The target is the bulb-type lectin domain-containing protein from Rhizoclosmatium globosum.

Target sequence: MKFLTAVLVSILTTFVSADGGFPCNNLGDWNAKSVFDQYQDLPYMMASGDGTGFKTCLLATNAITTCKRIRNPAGTAMLALQPDGNAVIYAIWYATTCNWGGGCISSIWSSGTWNTNARAVWNNNGRFYITTSVYTNGPSVWDAGKQGSIFGTKLCLQNDGNLVLYDTGDTVVWAAGSH

Starting minibinder: MERRYVTPREALRILLRRFARYLERREARGLPEADSDEVQDRLFRANFGRDARGRLYLRPSGQ

This is the structural model for those sequences.
């Protein structure tokens, strides 16, 4: 028996323009505020502030599903899961001086995943990953760090736009670097 | 000295960092929440300019 399957690595890069954002309603309205508002916050019991006003943390065993997001407390960034399965951190600037071509929204990080029905998961074992599996700890299409080798105790989107996985001592063990 | 031109993405990253720092300083001083739109407008104008072609550039520190 011979595996002639080409090594079709899921190396998908979306070439959808990240400037102006990816709208969830598919109406082609990419005005920055409209695109940002089409993503829905996770409920407080799934993601909440950590008491400092600096970061919003995804609570363990929760997932960001299609067109859901978490936002930093400042309201200037969101981690969103797009309809194409890409997890993206968007920065947005709402000020009235924002006038560069229909929006002050831009992607500042992405997972580079292209799988419909994906979800971004923060689990109890401290792992942050993207998966299409319905099973706990099923296969992933993306992991923070090296294929599930990075574990932390707190995953947070910060006011500076960075997404950071901390350990128990508040030491950074992984970061998106989106600041 | 020559101007440092920035893309919208670079400008947003700079703004997010500087706004986050501003909010941390206010919290440390026990000040009430600031009007976000007004602060964001001031921060933008303090940090960026536009040339005659409308391109964004980062102002030197202290400008």
């Amino acid at each position: 028996m011979k595996f002639l399957t080409a090594v079709l690595v899921s190396i998908l890069t979306t070439f959808v323009s990240a400037d102006g954002g990816f709208p969830c309603n598919n109406l082609g309205d990419w005005n920055a505020k409209s695109v940002f508002d089409q993503y829905q916050d996770l409920p407080y019991m799934m993601a909440s502030g950590d008491g400092t006003g600096f970061k919003t943390c995804l609570l363990a065993t929760n997932a960001i599903t299609t067109c859901k997001r978490i936002r930093n407390p400042a309201g200037t960034a969101m981690l969103a899961l797009q309809p194409d399965g890409n997890a993206v951190i968007y920065a947005i600037w709402y000020a009235t001086t924002c006038n560069w071509g229909g929006g002050c929204i831009s992607s500042i990080w992405s997972s580079g995943t292209w799988n419909t029905n994906a979800r971004a998961v923060w689990n109890n074992n401290g792992r942050f990953y993207i998966t299409t599996s319905v099973y706990t700890n099923g296969p992933s299409v993306w992991d923070a760090g090296k294929q599930g080798s990075i574990f932390g105790t707190k995953l947070c989107l910060q006011n500076d736009g960075n997404l950071v996985l901390y350990d128990t001592g508040d030491t950074v063990v992984w970061a998106a670097g989106s600041h | 000295m020559e101007r440092r031109y920035v893309t919208p993405r670079e400008a947003l990253r700079i703004l997010l960092r500087r706004f986050a720092r501003y909010l941390e300083r206010r919290e440390a001083r026990g000040l009430p929440e600031a009007d976000s739109d007004e602060v964001q407008d001031r921060l933008f104008r303090a940090n960026f300019g536009r040339d005659a072609r409308g391109r964004l550039y980062l102002r030197p520190s202290g400008q």

All structures and outcomes here are computed predictions, and none has been checked by experiment.

## Mutant 1: positions 16 and 24

The binder's first helix takes Leu16 to Arg and Glu24 to Leu. Leu16 nestles among the target's Thr76, Ala91, Trp93 and Asp160, while Glu24 rests on target Phe54. Against the reference, here the starting design, predicted binding is judged far worse.

The model cannot place this mutant reliably. Burying a charge in a largely nonpolar site is the likely problem, though Leu24 may contribute.

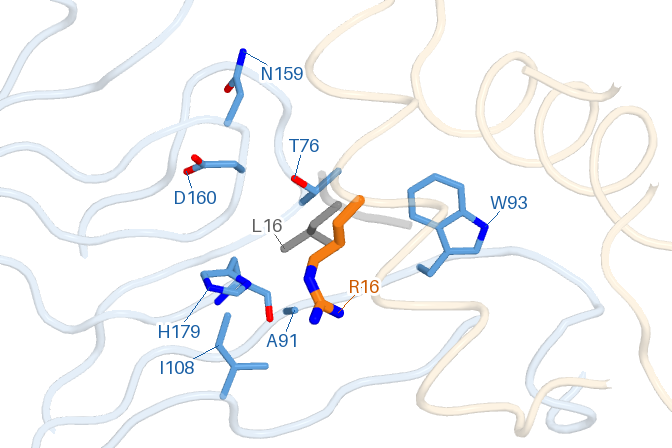
Leu16 to Arg near target Thr76, Ala91, Trp93 and Asp160, with the old side chain gray, the new one orange and target residues blue. The close-ups each come from a single predicted structure, whose polar contacts are dashed; some don't hold up in repeat predictions, and the text doesn't count them.

## Mutant 2: positions 25 and 44

Next come Arg25 to Glu and Phe44 to Tyr. Arg25 has no consistent target contact, and Phe44, on the second helix, lies against target Thr97 and Trp100. Predicted call: enhances binding. This becomes the reference.

Tyr44 keeps Thr97 but leaves Trp100, Glu25 makes no lasting contact, and binder Leu23 loses target Ala74. These contacts don't explain the gain.

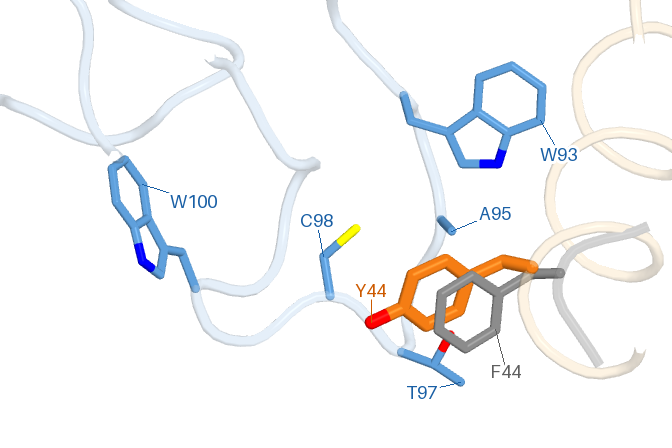
Phe44 to Tyr beside target Trp93, Ala95, Thr97, Cys98 and Trp100.

## Mutant 3: positions 19 and 41

Phe19 goes to Tyr and Asp41 to Glu. Phe19 covers target Ala74, Thr76 and Trp93, while Asp41 touches Ala95 and hydrogen-bonds to the Thr96 backbone. The mutant is expected to surpass the reference, and both mutations carry forward.

Tyr19 keeps the same partners. Glu41 adds a hydrogen bond to the Thr96 side chain, so its extra reach may suit this target loop, although the two mutations can't be separated.

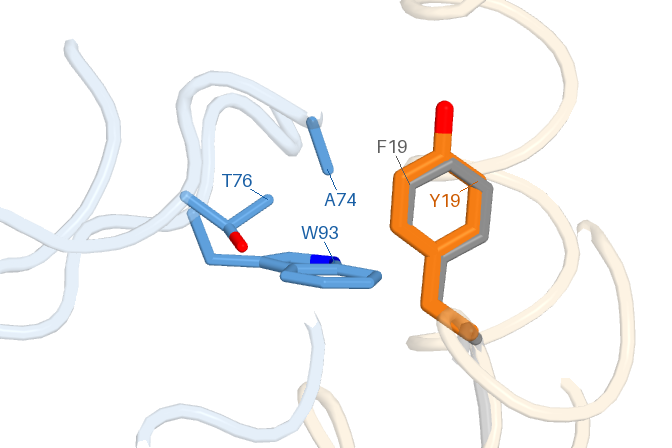
Phe19 to Tyr against target Ala74, Thr76 and Trp93.

## Mutant 4: positions 17 and 40

Here Arg17 goes to Glu and Gln40 to Ser. Arg17 only grazes target Asp160 and His179. Gln40 lies on target Trp93, hydrogen-bonds to it through backbone, and also bonds to the Tyr94 backbone. With these changes, predicted engagement is severely impaired.

No dependable complex emerges. Serine is probably too short to replace glutamine's packing, and Glu17 may repel Asp160.

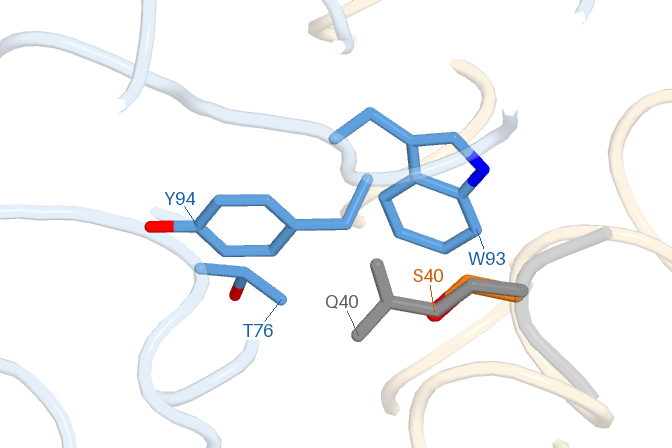
Gln40 to Ser, overlaid on the reference pose, near target Thr76, Trp93 and Tyr94.

## Mutant 5: positions 15 and 43

The mutations are Leu15 to Glu and Leu43 to Ala. These leucines, one from each helix, both press on target Trp93. Modelled binding is judged far worse than the reference's.

The binder's placement becomes uncertain. A charge on one side and a tiny side chain on the other plausibly strip the tryptophan of its hydrophobic cover.

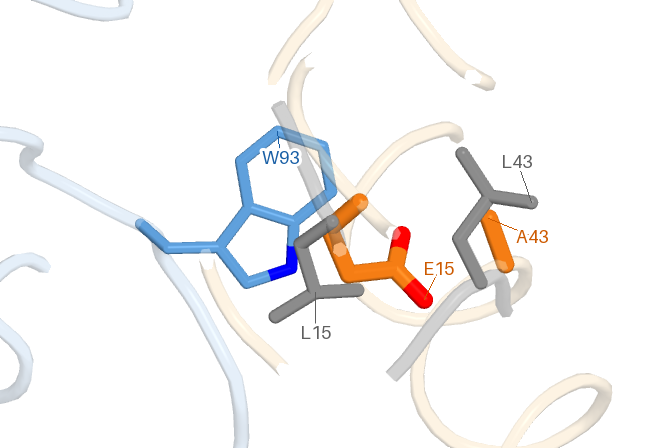
Leu15 to Glu and Leu43 to Ala around target Trp93.

## Mutant 6: positions 9 and 15

This one pairs Arg9 to Lys with Leu15 to Gln. In the reference, Arg9 leans on target Ile108 and Leu15 on Trp93. Predicted call: greatly reduces binding.

The model settles on no clear pose. Both polar replacements for Leu15 have now fared badly, suggesting that Trp93 prefers a nonpolar neighbour, but each came with another mutation. Lys9 may matter too.

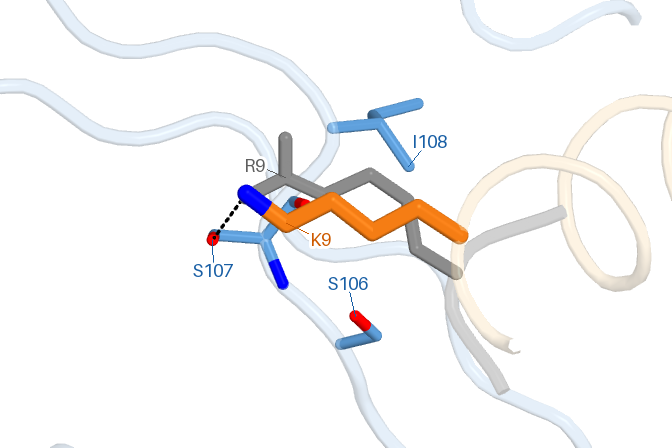
Arg9 to Lys next to target Ser106, Ser107 and Ile108.

## Mutant 7: positions 12 and 43

Leu12 becomes Val and Leu43 becomes Tyr. Leu12 sits among target Ala91, Trp93, Cys104 and Ser106, and Leu43 flanks Trp93. The mutant is expected to fall far short of the reference.

There is no trustworthy pose to inspect. Valine is shorter and less comfortable in a helix, so it may underfill its site, while tyrosine may crowd Trp93.

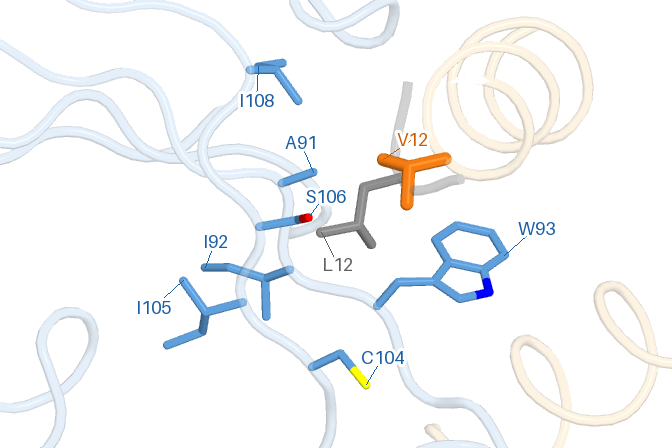
Leu12 to Val among target Ala91, Trp93, Cys104 and Ser106.

## Mutant 8: positions 13 and 40

Now Arg13 goes to Thr and Gln40 to Ile. Arg13 hydrogen-bonds to the backbone of target Ile108 and touches that residue, Ser178 and His179. Gln40 holds Trp93 and Tyr94. Engagement will likely be badly impaired, according to the prediction.

The docking is unresolved. Threonine presumably lacks arginine's reach, isoleucine has no side-chain hydrogen bond to offer, and both branch close to the backbone, which helices disfavor.

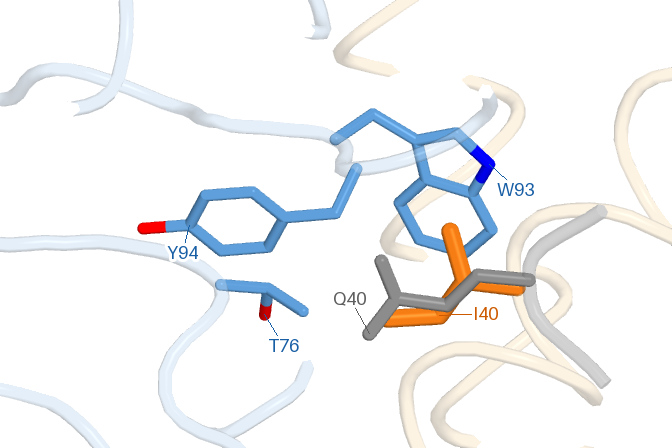
Gln40 to Ile, superimposed on the reference pose, beside target Thr76, Trp93 and Tyr94.

## Mutant 9: positions 41 and 50

The changes are Glu41 to Tyr and Arg50 to Lys. Glu41 touches target Ala95 and hydrogen-bonds to both the backbone and side chain of Thr96. Arg50, on a binder strand, just brushes target Thr97 and Asn99. Predicted binding is judged worse.

Tyr41 only rests on Thr97, Lys50 has no stable partner, and binder Tyr44 loses the contact it has with Ala95 in the reference. The missing Thr96 hydrogen bonds are the likeliest cost.

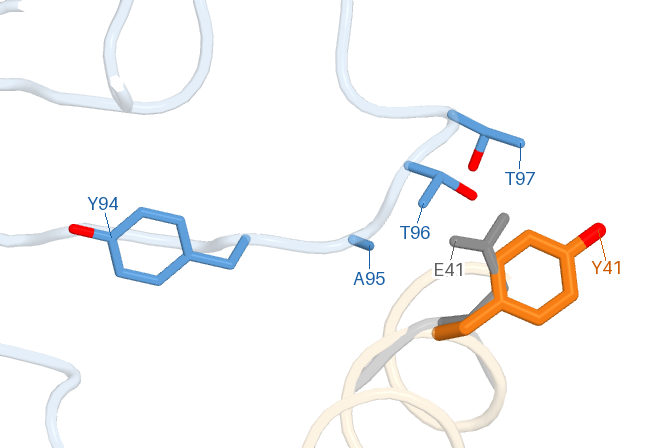
Glu41 to Tyr along target Tyr94, Ala95, Thr96 and Thr97.

## Mutant 10: positions 8 and 62

Pro8 goes to Gln early in the first helix, and Gly62 to Ala in the tail. Neither holds a consistent target contact in the reference. Predicted call: enhances binding. This is the new reference.

Gln8 meets target Asp19 and Cys104 and hydrogen-bonds to the Ile105 backbone, something proline cannot do. Ala62 gains no contact, so Gln8 is the more plausible contributor, though it is not tested alone.

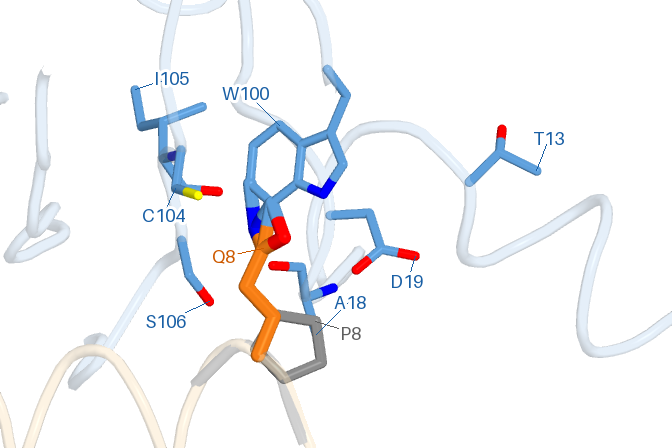
Pro8 to Gln near target Asp19, Cys104 and Ile105.

## Mutant 11: positions 16 and 41

This mutant combines Leu16 to Phe with Glu41 to Arg. Leu16 fills its site by target Thr76, Ala91, Trp93 and Asp160. Glu41 now touches target Ala95 and Thr97 and hydrogen-bonds to Thr96 and Thr97. Binding is expected to fall well below the reference's.

The model finds no convincing arrangement. Phenylalanine may be too bulky, and arginine's side chain cannot accept hydrogen bonds as a carboxylate does.

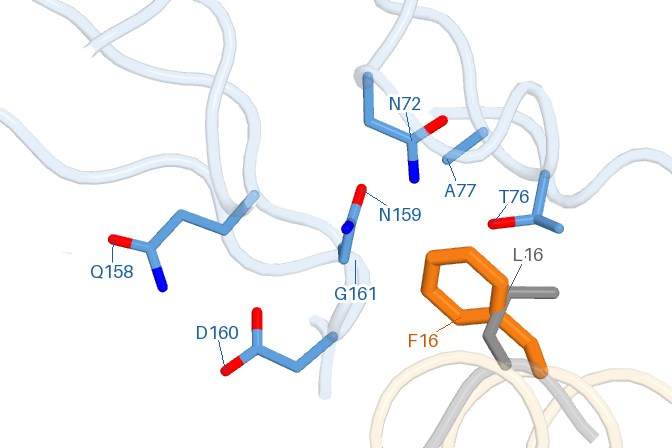
Leu16 to Phe near target Thr76, Ala77, Asn159 and Asp160.

## Mutant 12: positions 12 and 43

Leu12 and Leu43 both go to Phe. Leu12 contacts target Ala91, Trp93, Cys104, Ile105 and Ser106, and Leu43 contacts Trp93. The model predicts impaired engagement.

Phe12 loses Ile105, and Phe43 hardly reaches Trp93. Binder Gln8, Arg17 and Tyr19 also lose target Cys104, His179 and Ala74, respectively. The larger rings may be nudging the helices out of place.

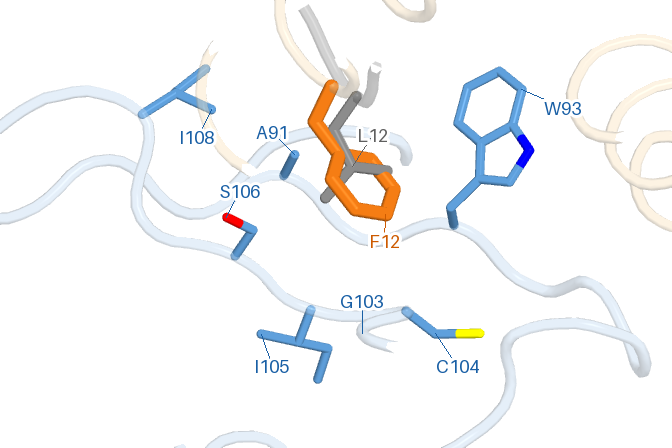
Leu12 to Phe among target Ala91, Trp93, Cys104, Ile105 and Ser106.

## Mutant 13: positions 40 and 43

Gln40 goes to Lys and Leu43 to Met. Both original residues lie against target Trp93, with Gln40 also hydrogen-bonding there and to Tyr94. Predicted binding is judged about equivalent, and the reference stays.

Lys40 keeps the Trp93 packing and backbone hydrogen bond but drops the Tyr94 bond, while Met43 still touches Trp93. Binder Leu23 regains target Ala74, and Arg9 loses a hydrogen bond to target Ser107. These flexible chains seem able to preserve the tryptophan's cover.

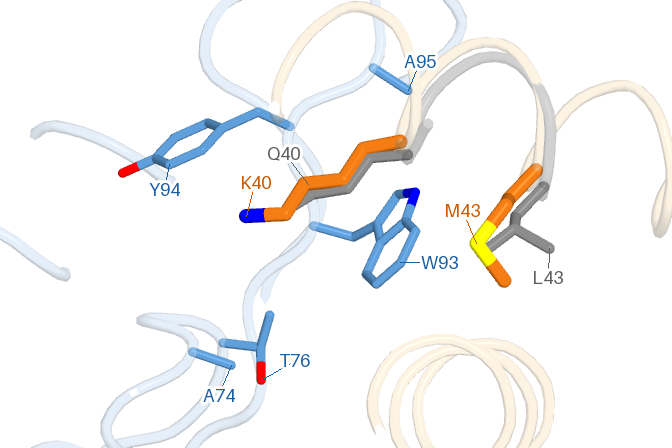
Gln40 to Lys and Leu43 to Met around target Trp93 and Tyr94.

## Mutant 14: positions 40 and 43

The same neighbours of target Trp93 now change from Gln40 to Glu and Leu43 to Phe. Predicted call: sharply reduces binding.

Both keep their predecessors' contacts, but binder Gln8, Leu12 and Tyr19 lose target Cys104, Ile105 and Ala74, respectively. The Gln8 and Tyr19 losses also appear in mutant 12, which casts suspicion on the shared Phe43. Negative charge at 40 may add a penalty, since the contacts alone hardly explain so large a drop.

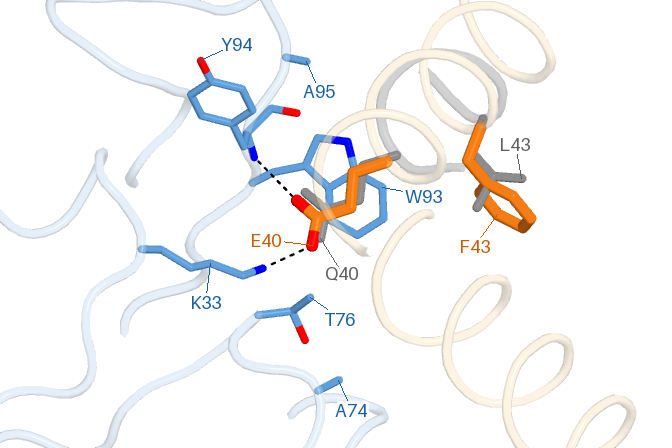
Gln40 to Glu and Leu43 to Phe around target Trp93 and Tyr94.

## Mutant 15: positions 12 and 20

Leu12 goes to Met and Ala20 to Leu. Leu12 lies between target Ala91, Trp93 and the stretch from Cys104 to Ser106, while Ala20 sits against target Asn159 and Asp160. The mutant is expected to trail the reference by a wide margin.

No reliable binding mode appears. Leucine may not fit where alanine meets this polar loop, and methionine may not reproduce Leu12's branched shape.

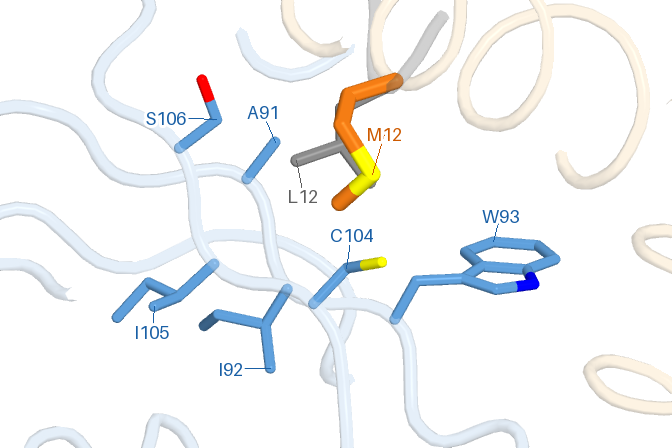
Leu12 to Met among target Ala91, Trp93, Cys104, Ile105 and Ser106.

## What the predictions favor

The best design is mutant 10, predicted to bind far better than the start, with a confidently modelled interface. It carries Pro8 to Gln, Phe19 to Tyr, Arg25 to Glu, Asp41 to Glu, Phe44 to Tyr and Gly62 to Ala.

Final sequence: MERRYVTQREALRILLRRYARYLEEREARGLPEADSDEVQERLYRANFGRDARGRLYLRPSAQ

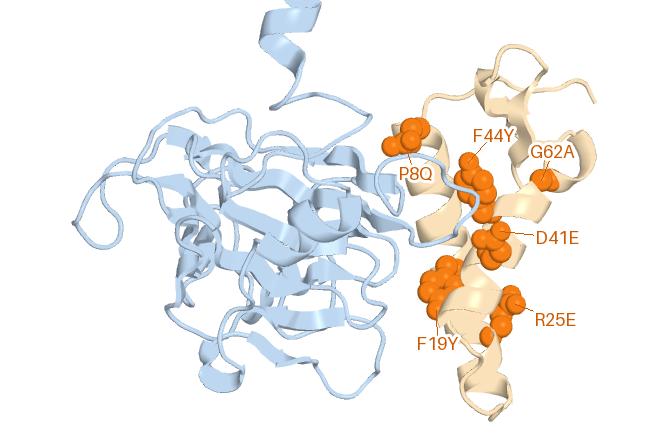
The final complex, with the target pale blue, the binder pale orange and side chains differing from the start as orange spheres.

Since mutations come in pairs, preferences at single positions are inferences. The predictions favor enclosing target Trp93 with binder leucines at 12, 15, 16 and 43, tyrosines at 19 and 44, and Gln40. Lys40 with Met43 is a tolerated alternative.

Around that core, they favor polar side chains long enough to hydrogen-bond: Gln8 to the target's Ile105 backbone, Arg9 to Ser107, Arg13 to the Ile108 backbone, and Glu41 to Thr96 and Thr97. Binder position 20 seems best kept small.

The changes to avoid are polar or charged residues at 15 and 16, aromatic rings at 12, 16 and 43, smaller side chains at 12, 13, 40 and 43, and loss of the carboxylate at 41.